Nanobody mutations against Cutibacterium acnes phosphopantetheine adenylyltransferase

Target sequence: MKAVFSGSFDPITLGHVDIVTRAAELIDEVVVGVAVNSAKNGIFSMDERVAFVKDAVADIPGVEVALVDGLLVDFCTEMGADAIIRGLRFGGDFDYELQMAHLNKAMSGIETILLPAGREFGTISSSMIRSAACNGGNVSEFVPGMVNTALHERFPH

Starting nanobody: QVQLQESGGGLVQAGGSLRLSCAASGRTDSIILMGWFRQAPGKEREFVAAISWIGGNTYDADSVKGRFAISRDNAKNTVYLQMNSLKPEDTAVYYCAAFAPDDGDYDYGVFPYWGQGTQVTVSS

Backbone model:
Amino acid sequence: MKAVFSGSFDPITLGHVDIVTRAAELIDEVVVGVAVNSAKNGIFSMDERVAFVKDAVADIPGVEVALVDGLLVDFCTEMGADAIIRGLRFGGDFDYELQMAHLNKAMSGIETILLPAGREFGTISSSMIRSAACNGGNVSEFVPGMVNTALHERFPH
Amino acid sequence: QVQLQESGGGLVQAGGSLRLSCAASGRTDSIILMGWFRQAPGKEREFVAAISWIGGNTYDADSVKGRFAISRDNAKNTVYLQMNSLKPEDTAVYYCAAFAPDDGDYDYGVFPYWGQGTQVTVSS
């Protein structure tokens, strides 16, 4: 079984790493798909985001990293993936995730697997990390070391 | 951010044809997919057809394959659904949808925008 976990990863968080790690324990092959297009309020380049993701998942067996340009379901078809993986956080929109899962299934036949965020990561998102770091907050407990260093370089205090 | 206006619905006899239109306005430069869904009374909304904004790939539900064709006019930010060989089972409210990257509500993914719907009725 091959599955794709996609996102902008601007930046990747320990919540994302938790989801990938748990997915790799259940699924033979996991592709972490880094979206070419970042969020409008993103802070890291595509090359930076890819480097962070590769570093963060380097030691997880059965995980590879790739770029996603265009529709996720077209990427999944090209990769021969059977499923999409999505994480669910506290305050996340389950109705949105269900709607997208149904659309992706209808368009491509590809199923979506929803994994609840670990309790320690239930409220963490990339946007919250960007905001906290920008305002001098300490985010070291919520991001990989390479990401933490890059955030300090971007927002010196 | 994206507003959608459907038109072209109506009453038609079985075996007939209709063409639906959906015009997009607002922040249309971020749209990556547009399409059509339908909902018959007492049933859940189901996918009908979609077209990718870049590349022009089309996707059709099995129930309409060979009978319906989706197309687009980039100059007018408009998609069309040509419906041929209509059956009474095609009777539903048809909704246009546009999908664009998340604009701040979530960290990733795409966000659907919906039209108000247009009624299609196929008489036997």
């Amino acid at each position: 079984m091959k599955a794709v976990f996609s996102g902008s990863f601007d930046p990747i968080t320990l919540g994302h790493v938790d989801i990938v790690t748990r997915a790799a324990e259940l699924i033979d092959e996991v592709v972490v798909g880094v979206a070419v297009n970042s969020a409008k309020n993103g802070i890291f380049s595509m090359d930076e985001r890819v480097a962070f993701v590769k570093d963060a998942v380097a030691d997880i067996p059965g995980v590879e990293v790739a770029l996603v340009d265009g529709l996720l379901v077209d990427f999944c078809t090209e990769m021969g993936a059977d499923a999409i993986i999505r994480g669910l956080r506290f305050g996340g929109d389950f109705d949105y995730e269900l709607q997208m899962a149904h659309l992706n299934k209808a368009m491509s036949g590809i199923e979506t697997i929803l994994l609840p965020a670990g309790r320690e990561f239930g409220t963490i998102s990339s946007s919250m990390i960007r905001s906290a770091a920008c305002n001098g907050g300490n985010v070291s407990e919520f991001v990989p070391g390479m990401v933490n260093t890059a955030l300090h370089e971007r927002f010196p205090h | 951010q994206v507003q959608l206006q459907e038109s072209g619905g109506g009453l038609v006899q079985a075996g007939g044809s209709l063409r639906l239109s959906c015009a997009a306005s607002g922040r249309t430069d971020s749209i990556i997919l547009m399409g059509w869904f339908r909902q018959a009374p007492g049933k859940e909304r189901e996918f009908v057809a979609a077209i990718s904004w870049i590349g022009g790939n089309t996707y059709d539900a099995d129930s309409v394959k060979g009978r319906f064709a989706i197309s687009r006019d980039n100059a007018k930010n408009t998609v069309y659904l040509q419906m041929n060989s209509l059956k009474p089972e095609d009777t539903a409210v048809y909704y246009c949808a546009a999908f664009a990257p998340d604009d701040g509500d979530y960290d990733y993914g795409v966000f659907p925008y919906w039209g108000q719907g247009t009624q299609v009725t196929v008489s036997s």

The target is an enzyme of coenzyme A biosynthesis. The starting nanobody lays framework residues F37, F47 and W114 against a helical, mostly hydrophobic target surface formed by Q99, L103, A106 and M107. CDR1 and CDR2 meet target L71, while CDR3 reaches target R86, R89, D93, Y96 and M100. Residues are numbered sequentially along each chain, not by an antibody scheme, and belong to the nanobody unless marked as the target's.

Every structure and binding outcome here comes from computation, not experiment. Each mutant is made from and compared with the baseline, the best design up to that point.

Predicted binding affinity following L33A/Y108S turns out higher. In CDR1, A33 keeps the contact with target L71 but gives up target M107. In CDR3, S108 only grazes target R86, where the tyrosine packed. CDR2 gains a hydrogen bond from S52 to target D74 and packing between I54 and target D69, so the smaller side chains may let neighboring residues settle closer. This mutant becomes the baseline.

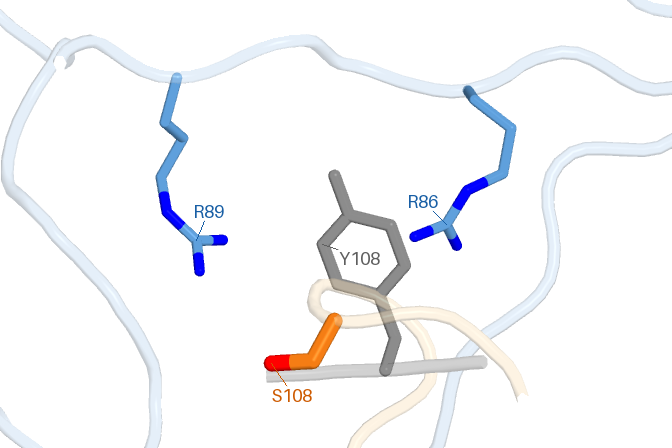
Y108S near target R86 and R89, with the old binder laid onto the new pose, the old side chain gray, the new one orange and target residues blue. The close-ups each come from a single predicted structure, whose polar contacts are dashed; a bond that most other predictions lack is treated as absent in the text.

The Y59R/D107W variant is predicted to bind about equally well. In CDR2, R59 turns a hydrogen bond with target D74 into a salt bridge. In CDR3, W107 trades the aspartate's hydrogen bonds to target H16 and R86 for one to the target G87 backbone, and packs broadly around target F5, H16, I19 and R89. The added contacts bring no net gain, and the baseline stays.

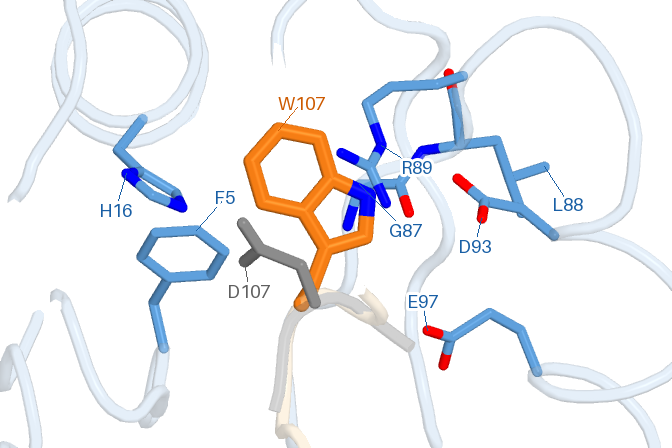
D107W among target F5, H16, G87 and R89.

With I32L/F99L, predicted affinity for the target improves. L32 in CDR1 keeps target G70 but leaves L71, and L99 in CDR3 shifts from target L103 to M100. Further along CDR3, D105 gains a salt bridge with target R89 and Y106 packs against target Y96. Both swaps stay hydrophobic, so the benefit may lie in how the loops sit. Both are carried forward.

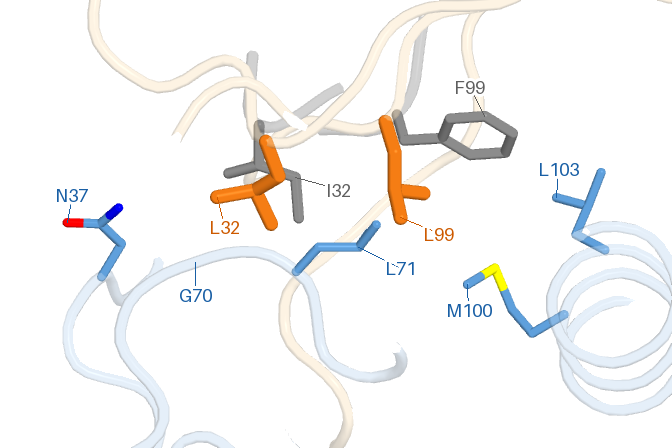
I32L and F99L with target G70, L71, M100 and L103.

Predicted affinity following L32Y/Y59N/D103N/D107P turns out far lower. No reliable pose emerges, so only the old contacts offer clues. Y59 and D103 hydrogen-bonded to target D74 and K40, while D107 bonded to target H16, formed a salt bridge with target R89 and paired its backbone with that of target S8. Proline has neither the charge nor a backbone NH, making it a plausible but unproven culprit. The baseline is unchanged.

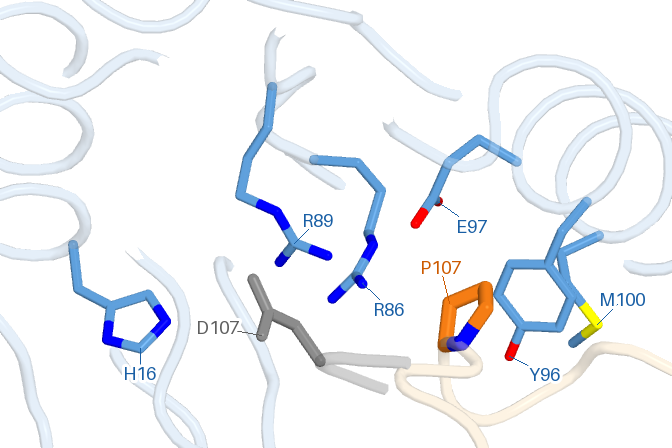
D107P laid onto the earlier pose, near target H16, R86 and R89.

The D105Q/Y106R/F111S/P112L variant is expected to bind better. All these changes lie in CDR3. R106 turns the tyrosine's packing on target D93 into a salt bridge while still resting on target Y96, and L112 covers target Q99 and L103 where proline covered Q99 and M100. These gains may outweigh Q105 losing the salt bridge to target R89 and S111 largely releasing target Y96. The G104 backbone also bonds to target R130. The whole set enters the baseline.

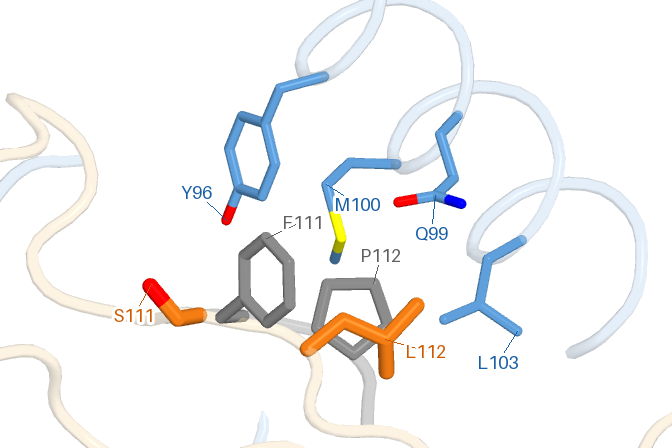
P112L and F111S beside target Y96, Q99, M100 and L103.

With W53L/Y59F, predicted affinity is maintained. Position 53 in CDR2 has no stable contact with either side chain. F59 loses the hydrogen bond to target D74 but still packs on target M107, suggesting that the hydroxyl is dispensable here. The baseline stays.

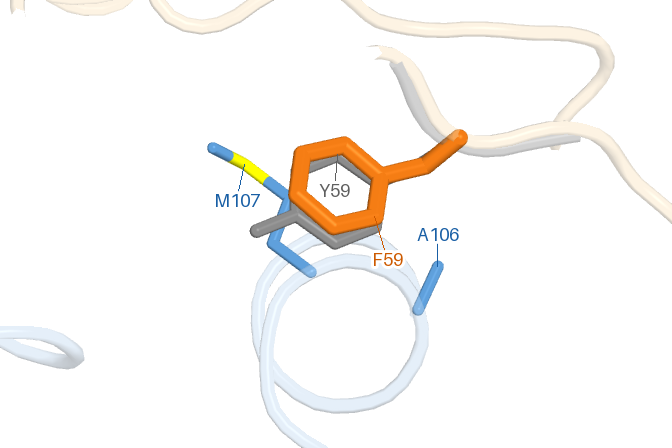
Y59F near target A106 and M107, with the old binder laid onto the new pose.

Modelled affinity following L99R/D107T turns out lower. R99 reaches more of the target, including a hydrogen bond to N104, but puts a charge among target L71, M100 and L103. T107 loses both the backbone pairing with target S8 and the salt bridge to target R89. Either change could explain the decline, and neither is kept.

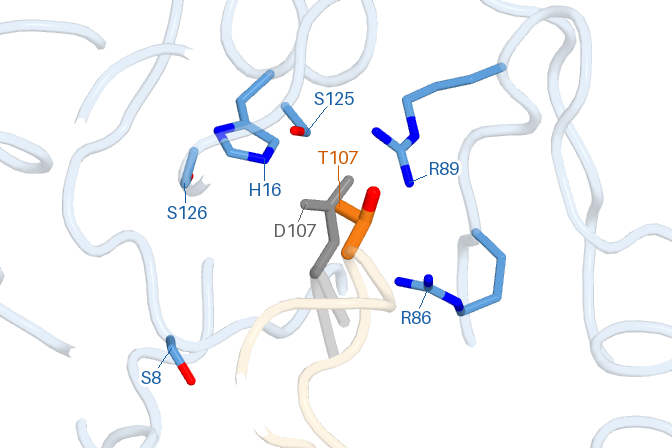
D107T near target S8, H16, R86 and R89.

The L32F/D107G/S108V/L112F variant is predicted to bind worse. F32 adds target L71, F112 trades target Q99 for M100, and V108 replaces a hydrogen bond to target Y96 with packing. G107 has no lasting contact, so the extra hydrophobic surface apparently fails to make up for the lost links to target S8 and R89. The baseline holds.

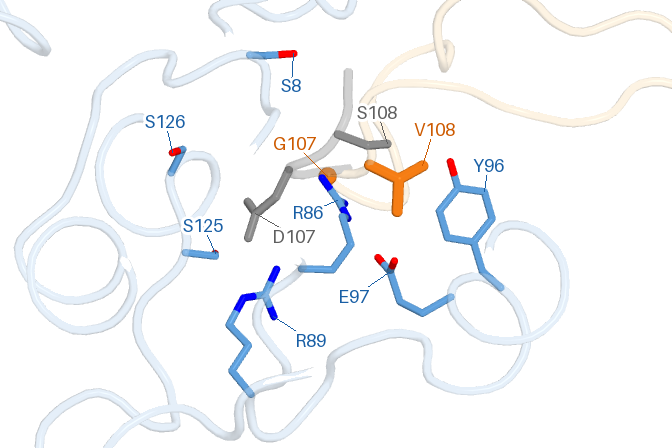
S108V and D107G with target S8, R86, R89 and Y96.

With S30G/W53L/Y59F/A100G, predicted affinity improves. W53L/Y59F was neutral on this same baseline, which points to the glycines, singly or together, in this combination. Neither G30 in CDR1 nor G100 in CDR3 touches the target steadily, and the old S30 only brushed target N37, so added loop freedom is a possible cause. F59 stays on target M107 without the bond to D74, and the pose shifts, bringing L32 onto target L71, A33 onto target M107 and F37 onto target Q99. This is the new baseline.

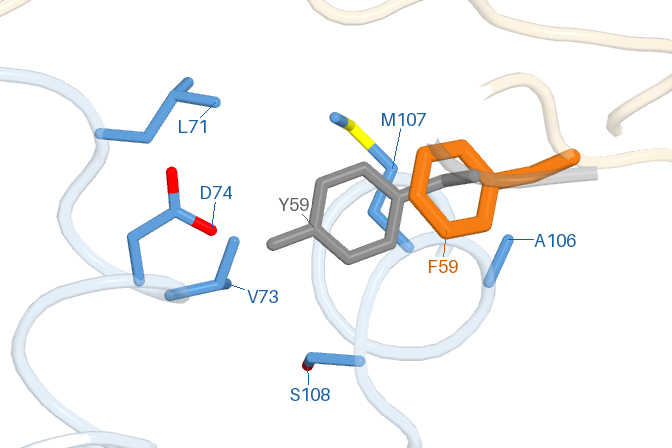
Y59F with target L71, D74, A106 and M107.

Predicted affinity following F59W/L99E turns out much lower. W59 keeps target M107 and adds a hydrogen bond to its backbone, though A33 loses hold of that residue. E99 meets target M100 and L103 just as leucine did, but burying a carboxylate there is probably costly. That would fit the earlier mutant carrying L99R, although the tryptophan may contribute. Both mutations are dropped.

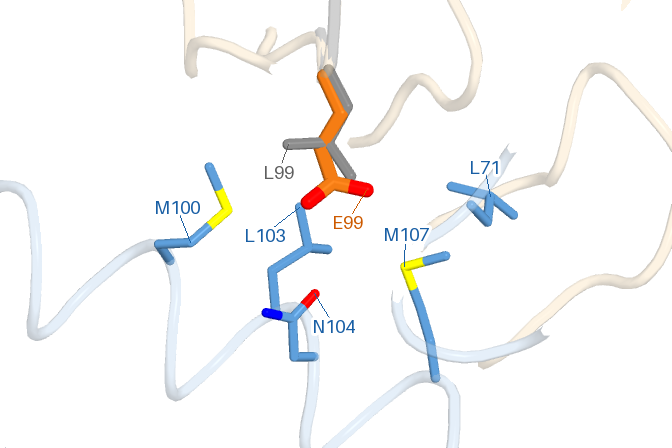
L99E among target L71, M100, L103 and M107.

The L32I/Q105D/R106Y/S108F variant is expected to bind far worse. It yields no trustworthy pose. Positions 32, 105 and 106 revert to their starting residues, giving up the arginine that paired with target D93. Phenylalanine may also be too large for the space beside target S6, G7, S8 and R86, which S108 only skims. The baseline is retained.

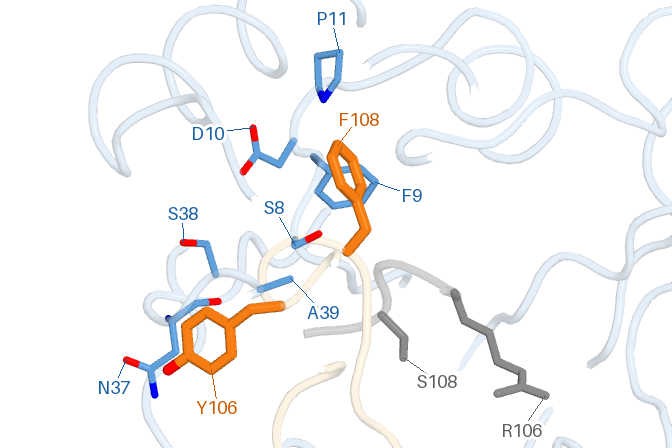
S108F and R106Y laid onto the earlier pose, near target S8, F9, N37 and S38.

With I54Q/L112W, predicted affinity worsens sharply. Q54 exchanges hydrophobic packing on target G70 and L71 for hydrogen bonds to target D69 and the G70 backbone. W112 moves along the helix to target M100, L103 and M107, abandoning target Q99 and the backbone hydrogen bond to target Y96. The pose shifts, perhaps to accommodate the indole, and the baseline stays.

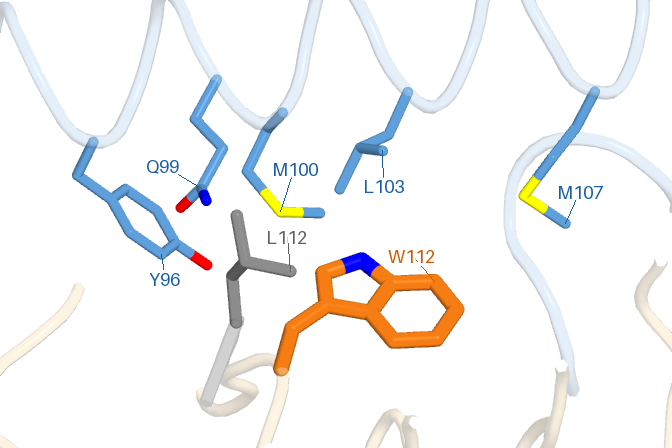
L112W along target Y96, Q99, M100, L103 and M107.

Computed affinity following A33G/F59Y/S108Y/L112I turns out lower. Y59 restores the bond to target D74, and Y108 packs on target R86, Y96 and E97, bonding to the last. However, G33 lets go of target M107, and I112 keeps leucine's packing without its backbone bond to target Y96. Framework contacts from F37 to target Q99 and F47 to target L103 also disappear, so filling the space at 108 may unseat the rest. Nothing is carried forward.

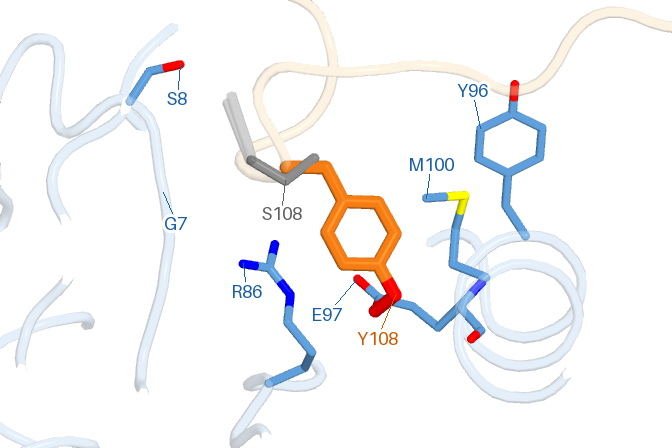
S108Y beside target R86, Y96, E97 and M100.

The D107Y/S111M variant is predicted to bind much worse. In the baseline, D107 hydrogen-bonds to target S8 and S127, packs on target S126 and forms a salt bridge with target R130. Y107 only packs against target R89, and the pose shifts. M111 remains as marginal to the interface as serine was, so the lost polar network is the likelier cause. The baseline stands.

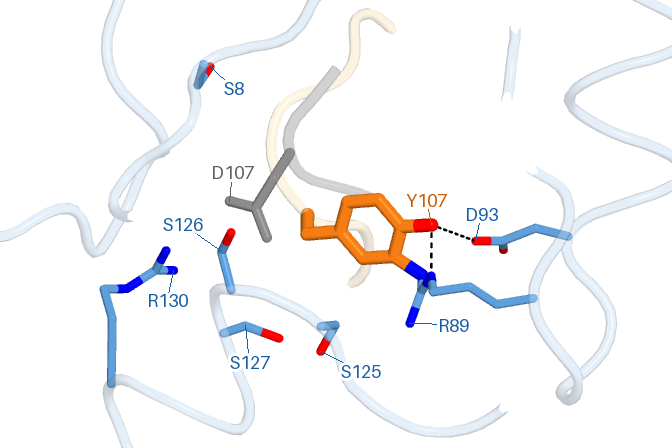
D107Y with target S8, R89, S126, S127 and R130.

With L99P/D107E/G109Y/L112V, predicted affinity falls steeply. No dependable pose is found. Proline and valine shorten the side chains that covered target M100, glutamate keeps the charge at 107 but changes its reach, and tyrosine adds bulk where G109 lay close to target G7, S8, A35 and N37. These effects cannot be separated, and the mutant is discarded.

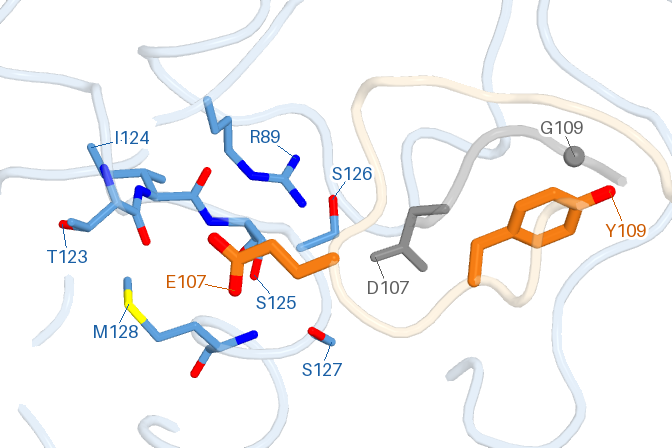
D107E and G109Y laid onto the earlier pose, near target R89, S125, S126 and S127.

The best design overall is the baseline established by S30G/W53L/Y59F/A100G, which also carries L33A/Y108S, I32L/F99L and D105Q/Y106R/F111S/P112L. It has a confidently modelled interface and is predicted to bind far better than the start.

Final nanobody: QVQLQESGGGLVQAGGSLRLSCAASGRTDGILAMGWFRQAPGKEREFVAAISLIGGNTFDADSVKGRFAISRDNAKNTVYLQMNSLKPEDTAVYYCAALGPDDGQRDSGVSLYWGQGTQVTVSS

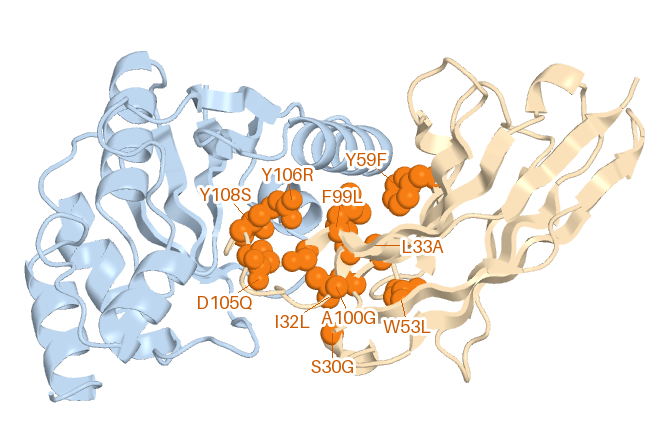
The final complex, with the target pale blue, the binder pale orange and side chains that differ from the start shown as orange spheres.

The predictions favor hydrophobic cover for the target helix from Y96 to M107: leucines at 99 and 112, alanine at 33 and phenylalanine at 59, backed by framework F37, F47 and W114. L32 and I54 give similar cover to target G70 and L71. The polar part of the site suits arginine at 106, facing target D93, and aspartate at 107, engaging target S8, S127 and R130. Tryptophan at 107 is tolerated in one early mutant, but every later mutant replacing that aspartate fares worse.

The predictions also favor a small residue at 108 and glycines at 30 and 100. They argue against charge at 99, aromatic bulk at 108 or 112, and trading hydrophobic packing at 54 for hydrogen bonds. Because every mutant combines changes, each single-position preference remains an inference.